Reading an interface: a minibinder on an anti-sigma factor antagonist

The most distinctive feature of this site is a phenylalanine at the foot of a greasy patch, surrounded by leucine, valine and isoleucine and ringed by charged and polar side chains. It belongs to a bacterial anti-sigma factor antagonist, the target here. A 71-residue minibinder covers the patch, and its edits are followed one step at a time. Structures and outcomes alike are computed; no binding has been measured.

Target sequence: MSTQPKRRGLEVEDHGEITVVNFIDKKILDEQSIQKIGEDLFSLVDELGRKKILINFSNVEYLSSAALGKFITLNKKVNASGGKLVMCNINDDIFEVFEITKLNKLFNILKDEQTGLQAF

Starting binder sequence: MSYKELVRVVPKSFSPEELDDQRAEFAAEAFEASFRLKVDPGKRLVESEMGETRDGDGNTVLTFRVYYEPR

Predicted structure:
Amino acid sequence: MSTQPKRRGLEVEDHGEITVVNFIDKKILDEQSIQKIGEDLFSLVDELGRKKILINFSNVEYLSSAALGKFITLNKKVNASGGKLVMCNINDDIFEVFEITKLNKLFNILKDEQTGLQAF
Amino acid sequence: MSYKELVRVVPKSFSPEELDDQRAEFAAEAFEASFRLKVDPGKRLVESEMGETRDGDGNTVLTFRVYYEPR
Repeated sequence: MSTQPKRRGLEVEDHGEITVVNFIDKKILDEQSIQKIGEDLFSLVDELGRKKILINFSNVEYLSSAALGKFITLNKKVNASGGKLVMCNINDDIFEVFEITKLNKLFNILKDEQTGLQAF
Repeated sequence: MSYKELVRVVPKSFSPEELDDQRAEFAAEAFEASFRLKVDPGKRLVESEMGETRDGDGNTVLTFRVYYEPR
């Protein structure tokens, strides 16, 4: 069985009851990749019933509006299911824009993975 | 001081759920527009304004303005 290039996009690991999502690519720019990542993220809630999700942005240098739209939708899905979404390791340039646009009020954003894991 | 402005008119015929989707899309566009200014080495991002009003026909008007200056 040949290995699929499944690792282009995101990597998911369990830390007890917490699902940790890591991104492999530094930039998520093309529409097909964004759509695929969104589908994988939504399946964590819709198919796998995950309620505690930590998204690690340590490798992310750019967020398009399409990618951010997927995270907004994911946040709504997780909250509607009674779960909690936490984001961590957002770099300073990206975090400043979250603050200026007031999108930091929609999300639980914490400094790093360890702090994020403790927020559940 | 310079700024970039985004405006979106959402018809009153939209359901509350559809309006909320429009707010999310608009916020994501505002984010990207602001981030492009943040990473531009010739510009310094200063502040922004986000607003929501009603026009005379009952439509929802979403507004966003982000301010910047030369670095």

The phenylalanine is the target's Phe98. In the starting model the binder's first helix lies over it: Phe31 touches Phe98, Leu63, Leu68, Val97 and Leu103, while Phe35 sits nearby against Tyr62, Asp93, Ile94 and Val97. At the helix edges, binder Asp21 pairs with target Lys76, Glu32 hydrogen-bonds to Tyr62 and Ser65, and Lys38 pairs with Asp93 and Glu96. Strands 2 and 3 add Leu45 and Ser48 at Ile100, and Phe64 at Thr101. Each step below changes the incumbent, the best design so far.

The first step is Phe35→Leu, on helix 1. In our computational screen, this edit is predicted to strengthen binding, and it is carried forward. Phe35 lay against Tyr62, Asp93, Ile94 and Val97; Leu35 keeps all but Asp93 and adds Leu63. A likely reason is that a smaller, purely aliphatic side chain suits these mostly hydrophobic neighbors better than a ring beside an acid.

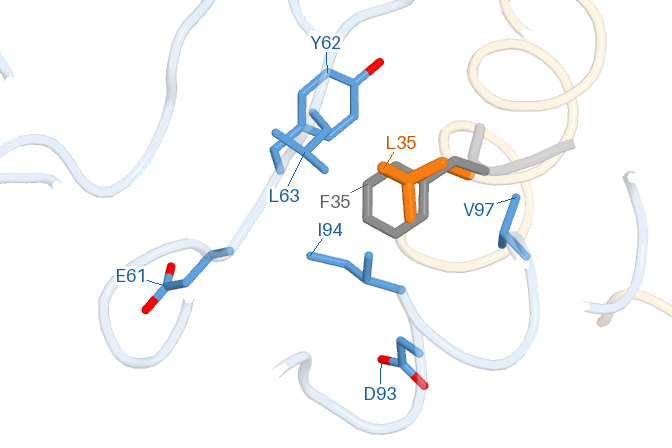
Phe35→Leu in close-up, with the old side chain in gray, the new one in orange and target residues, including Tyr62, Leu63, Ile94 and Val97, in blue. Dashes in these pictures mark polar contacts in a single prediction; only those that persist from model to model count as bonds in the text.

Next comes Asp20→Glu, near the start of helix 1. With it in place, the binder plausibly binds the target about as well as before, by prediction, so the incumbent stays. Neither side chain has a steady target contact here, and the negative charge is kept, so little change is unsurprising.

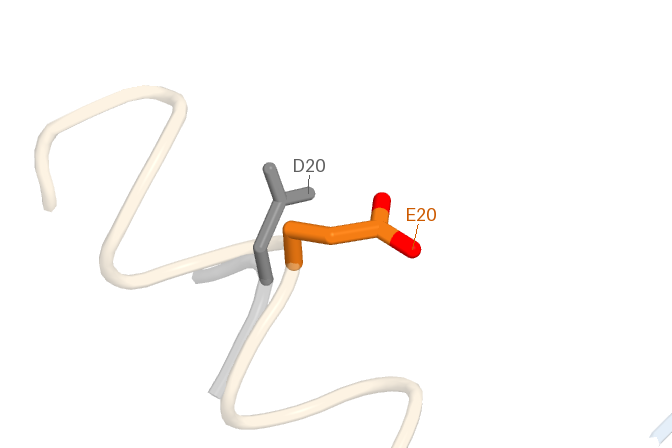
Asp20→Glu in close-up, with no target residue near enough to be drawn.

The next step is Phe64→Trp, on strand 3. With this edit in place, the binder underperforms the incumbent in predicted binding, and Phe64 is kept. Both side chains touch Ile100 and Thr101, so the direct contacts don't explain the drop. The one recorded loss is elsewhere, where binder Ser34 no longer touches Val97. Tryptophan's extra bulk may be hard to accommodate.

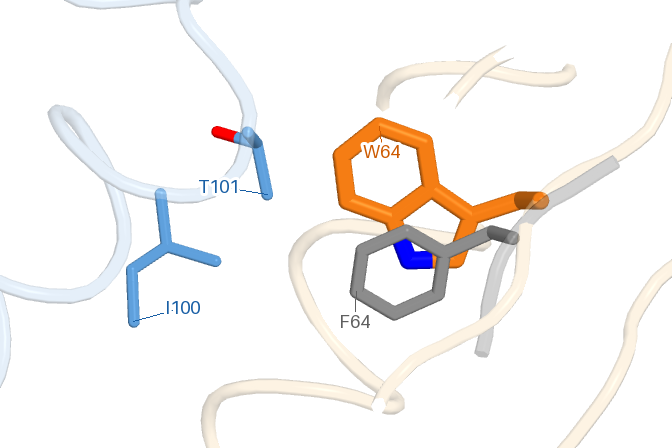
Phe64→Trp in close-up, beside the target's Ile100 and Thr101.

Leu45→Lys follows, on strand 2. In this model, the edit appears to leave the binder much worse at binding the target, and it is dropped. Leu45 sits at the edge of Ile100, and Lys45 has no steady contact at all. Phe31 gains Ile94 and Lys38 gains a salt bridge to Asp93, yet neither makes up the difference. A charged side chain is probably a poor match for a hydrophobic isoleucine.

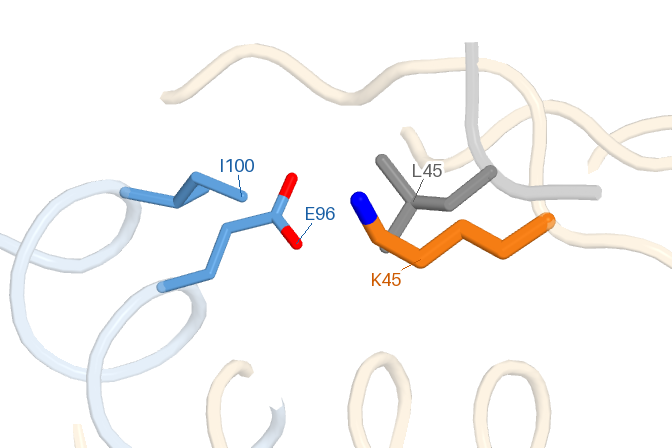
Leu45→Lys in close-up, with the target's Glu96 and Ile100.

Now Ala24→Asp, on helix 1. If you make this edit in this binder, predicted binding goes up by a large margin, and the edit is carried forward. Ala24 only touched Ile72; Asp24 keeps that contact and forms a salt bridge with Lys76. Asp21 gives up its own bridge to Lys76, and Ala27 and Ser34 lose their contacts with Leu103 and Val97, while Ser48 regains Ile100. Opposite charges meeting at Lys76 offer the likeliest reason for the gain.

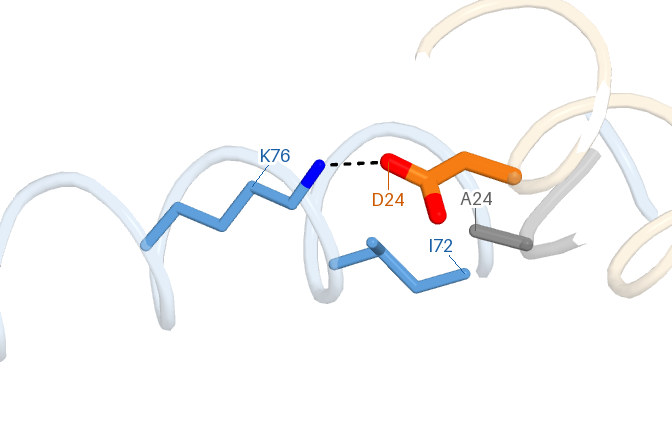
Ala24→Asp in close-up, with the target's Ile72 and Lys76.

It is Gly51→Glu, on strand 2, whose consequences are reported next: predicted binding holds, with no clear difference, and the incumbent stays. Neither glycine nor glutamate has a steady contact with the target, so the added charge probably has nothing there to act on.

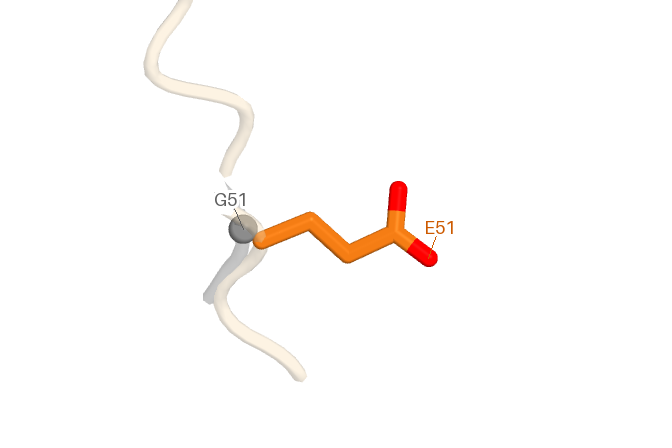
Gly51→Glu in close-up, with no target residue near enough to be drawn.

The next step joins two edits, Arg36→Lys/Met50→Trp, on helix 1 and strand 2. In our computational screen, the pair is predicted to strengthen binding, and both are carried forward. Residue 36 stays at the fringe of Tyr62, as before. Met50 had no steady contact, whereas Trp50 hydrogen-bonds to the backbone of Thr101 and lies against Leu103, which Ala27 also touches again. The new contacts point to the large, aromatic Trp50, but this step alone cannot divide the credit.

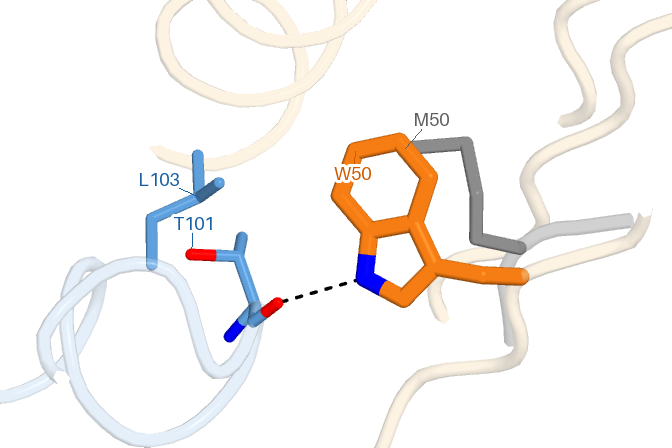
Met50→Trp in close-up, with the target's Thr101 and Leu103.

Position 36 is then changed again, Lys36→Met. With this edit in place, the binder plausibly binds the target about the same, by prediction, and Lys36 stays. Both side chains only skirt Tyr62. Losing the positive charge costs nothing noticeable, which suggests that the charge does little work here.

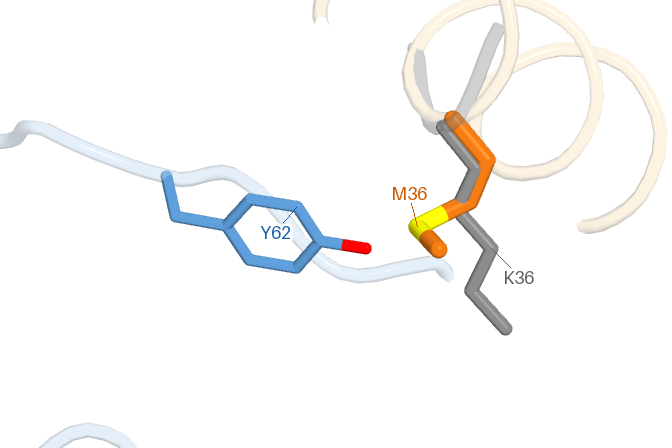
Lys36→Met in close-up, beside the target's Tyr62.

Ala30→Ser comes next, on helix 1. With it in place, the binder matches the incumbent in predicted binding, and Ala30 is kept. Ala30 has only a marginal contact with Thr101, and Ser30 has none. Asp20, which pairs with Lys76 in the incumbent, loses that bridge, though with no visible penalty. Serine is nearly as small as alanine, so the spot is probably little disturbed.

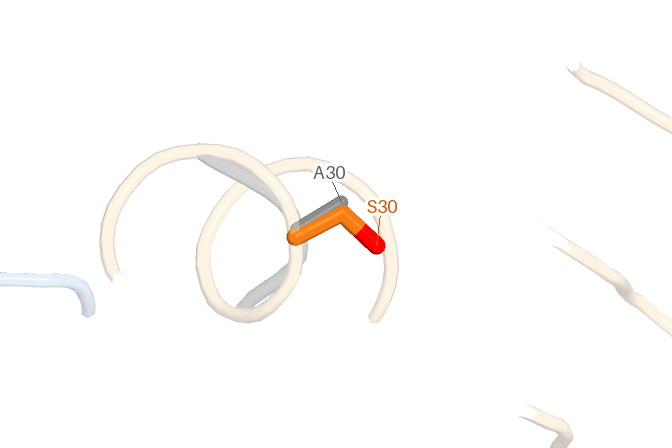
Ala30→Ser in close-up, with no target residue near enough to be drawn.

Lys36→Pro returns to position 36. In this model, the edit appears to leave the binder worse at binding the target, and it is dropped. The slight contact with Tyr62 disappears, but the larger change is next door, where Leu35 loses Leu63 and Ile94. Proline fits poorly within a helix, so a disturbed helix is a reasonable inference.

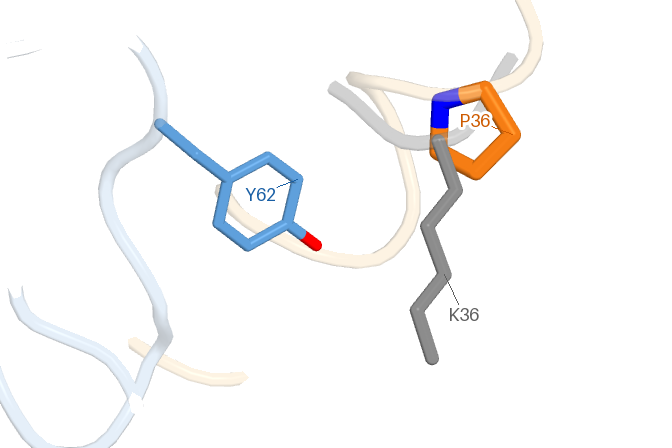
Lys36→Pro in close-up, beside the target's Tyr62.

Position 30 is tried again with Ala30→Arg. If you make this edit, predicted binding goes down sharply, and Ala30 stays. Arg30 gains only a marginal touch on Leu103 beside Thr101. Meanwhile Ala27 loses Leu103, Ser48 loses Ile100, and Trp50 loses its hydrogen bond to the Thr101 backbone. A long, charged side chain is probably too large for a place that takes alanine or serine.

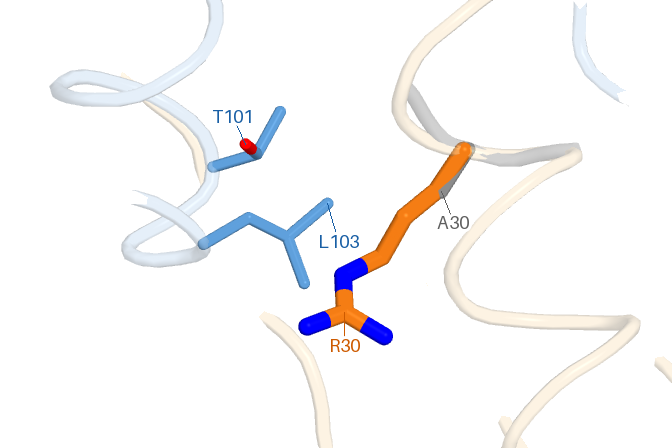
Ala30→Arg in close-up, with the target's Thr101 and Leu103.

It is Ser34→His, also on helix 1, whose consequences come next: predicted binding worsens greatly, and Ser34 is kept. Ser34 merely grazes Val97 and Thr101, while His34 lies squarely against Val97 and Ile100. Even so, Asp20 and Asp24 both lose their salt bridges to Lys76, with Asp21 taking one up, and Leu35 loses Leu63. The bulkier ring may win its own contacts by shifting better ones.

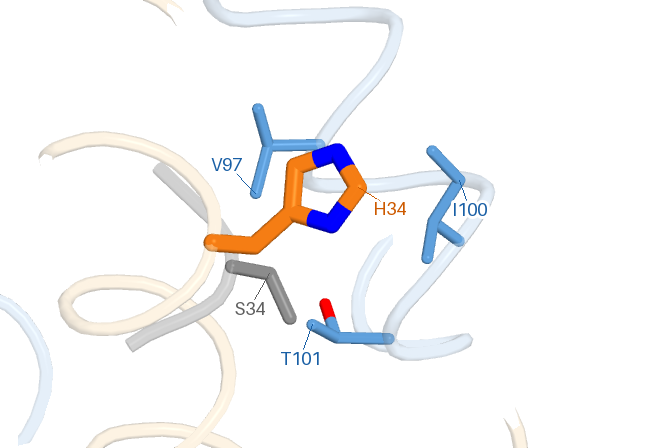
Ser34→His in close-up, with the target's Val97, Ile100 and Thr101.

The next step is Phe14→Ala/Lys36→Arg, in a loop and on helix 1. In our computational screen, the pair is predicted to leave binding essentially unchanged, and neither edit is kept. Position 14 has no steady contact before or after, and Arg36 stays at the margin of Tyr62 just as Lys36 does. With so little contact at either place, a small effect is expected.

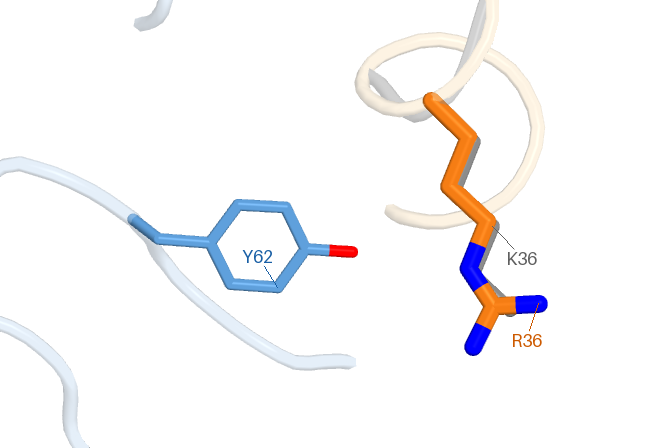
Lys36→Arg in close-up, beside the target's Tyr62.

Glu32→Ile follows, on helix 1. With it in place, the binder plausibly binds the target worse, by prediction, and Glu32 stays. Glu32 hydrogen-bonds to Tyr62 and to Ser65, including the Ser65 backbone. Ile32 still touches Ser64 and Ser65 but makes none of those bonds, and Leu35 loses Tyr62 and Leu63. A hydrophobic side chain cannot replace glutamate's polar contacts, the likely cause.

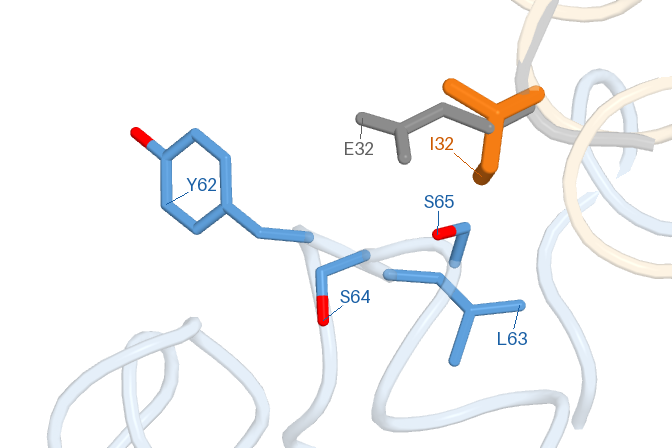
Glu32→Ile in close-up, with the target's Tyr62, Leu63, Ser64 and Ser65.

At the center of the patch comes Phe31→Tyr. With this edit in place, the binder underperforms the incumbent in predicted binding, and Phe31 stays. Tyr31 keeps every contact of Phe31, adds Ser64 and Ser65, and hydrogen-bonds to the Leu63 backbone. Around it, Ala27 loses Leu103, Ala28 loses Leu68, and Glu32 loses its bond to Tyr62. A polar hydroxyl in greasy surroundings may cost more than its new bond returns.

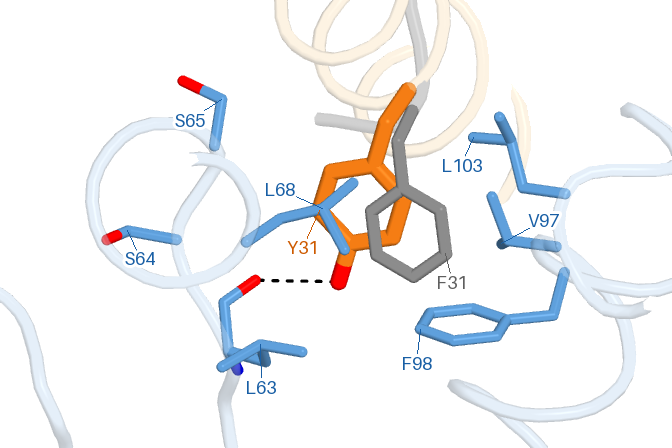
Phe31→Tyr in close-up, among target residues including Leu63, Leu68, Val97, Phe98 and Leu103.

The next step is Phe31→Asn/Leu35→Asn, two edits on the same face of helix 1. In this model, the pair appears to leave the binder far worse at binding the target, and it is dropped. The model cannot place the altered binder reliably, so there are no new contacts to read. Small polar side chains have replaced two hydrophobic ones over the greasy patch, a probable cause, though the two edits cannot be judged separately.

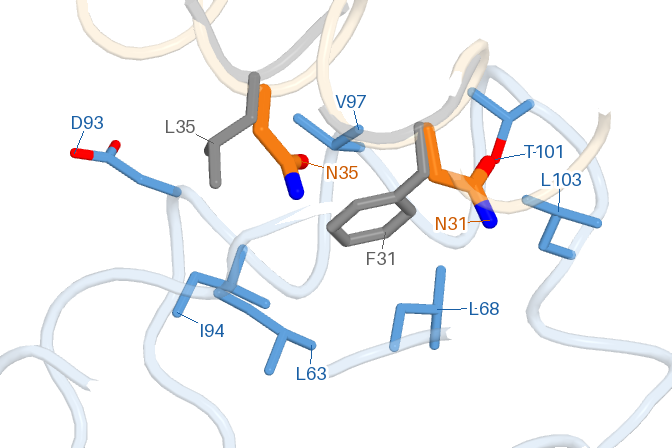
Phe31→Asn/Leu35→Asn, laid onto the earlier design's pose, with target residues including Leu63, Leu68, Ile94, Val97 and Leu103.

The steps end here. The overall best design carries Ala24→Asp, Phe35→Leu, Arg36→Lys and Met50→Trp, and its predicted binding is far better than the starting design's.

Final binder sequence: MSYKELVRVVPKSFSPEELDDQRDEFAAEAFEASLKLKVDPGKRLVESEWGETRDGDGNTVLTFRVYYEPR

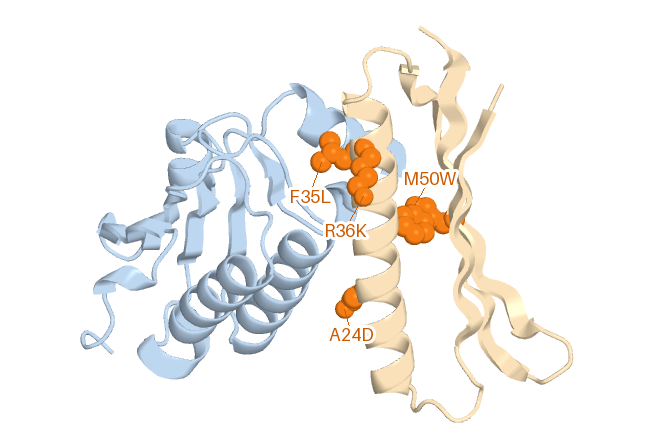
The whole final complex, with the target in pale blue, the binder in pale orange and the side chains that differ from the start as orange spheres.

What does this target want from a binder? The predictions favor a hydrophobic core on helix 1, with Phe31 over Leu63, Leu68, Val97, Phe98 and Leu103, and Leu35 beside it. They disfavor a hydroxyl at 31, and asparagine at 31 and 35 together. Around that core, they favor an acid at 24 for Lys76 and glutamate at 32 for Tyr62 and Ser65. On the strands, they favor leucine over lysine at 45, near Ile100, and phenylalanine over tryptophan at 64. Trp50 probably helps at Thr101 and Leu103, although it arrived with a second edit. Positions 30 and 34 are best kept small, since arginine and histidine there disturb contacts elsewhere. Position 36 tolerates lysine, methionine and apparently arginine, but not proline. Lys38, near Glu96, and Ser48, bonded to the Ile100 backbone, look useful in the model but were never varied, so their worth remains untested.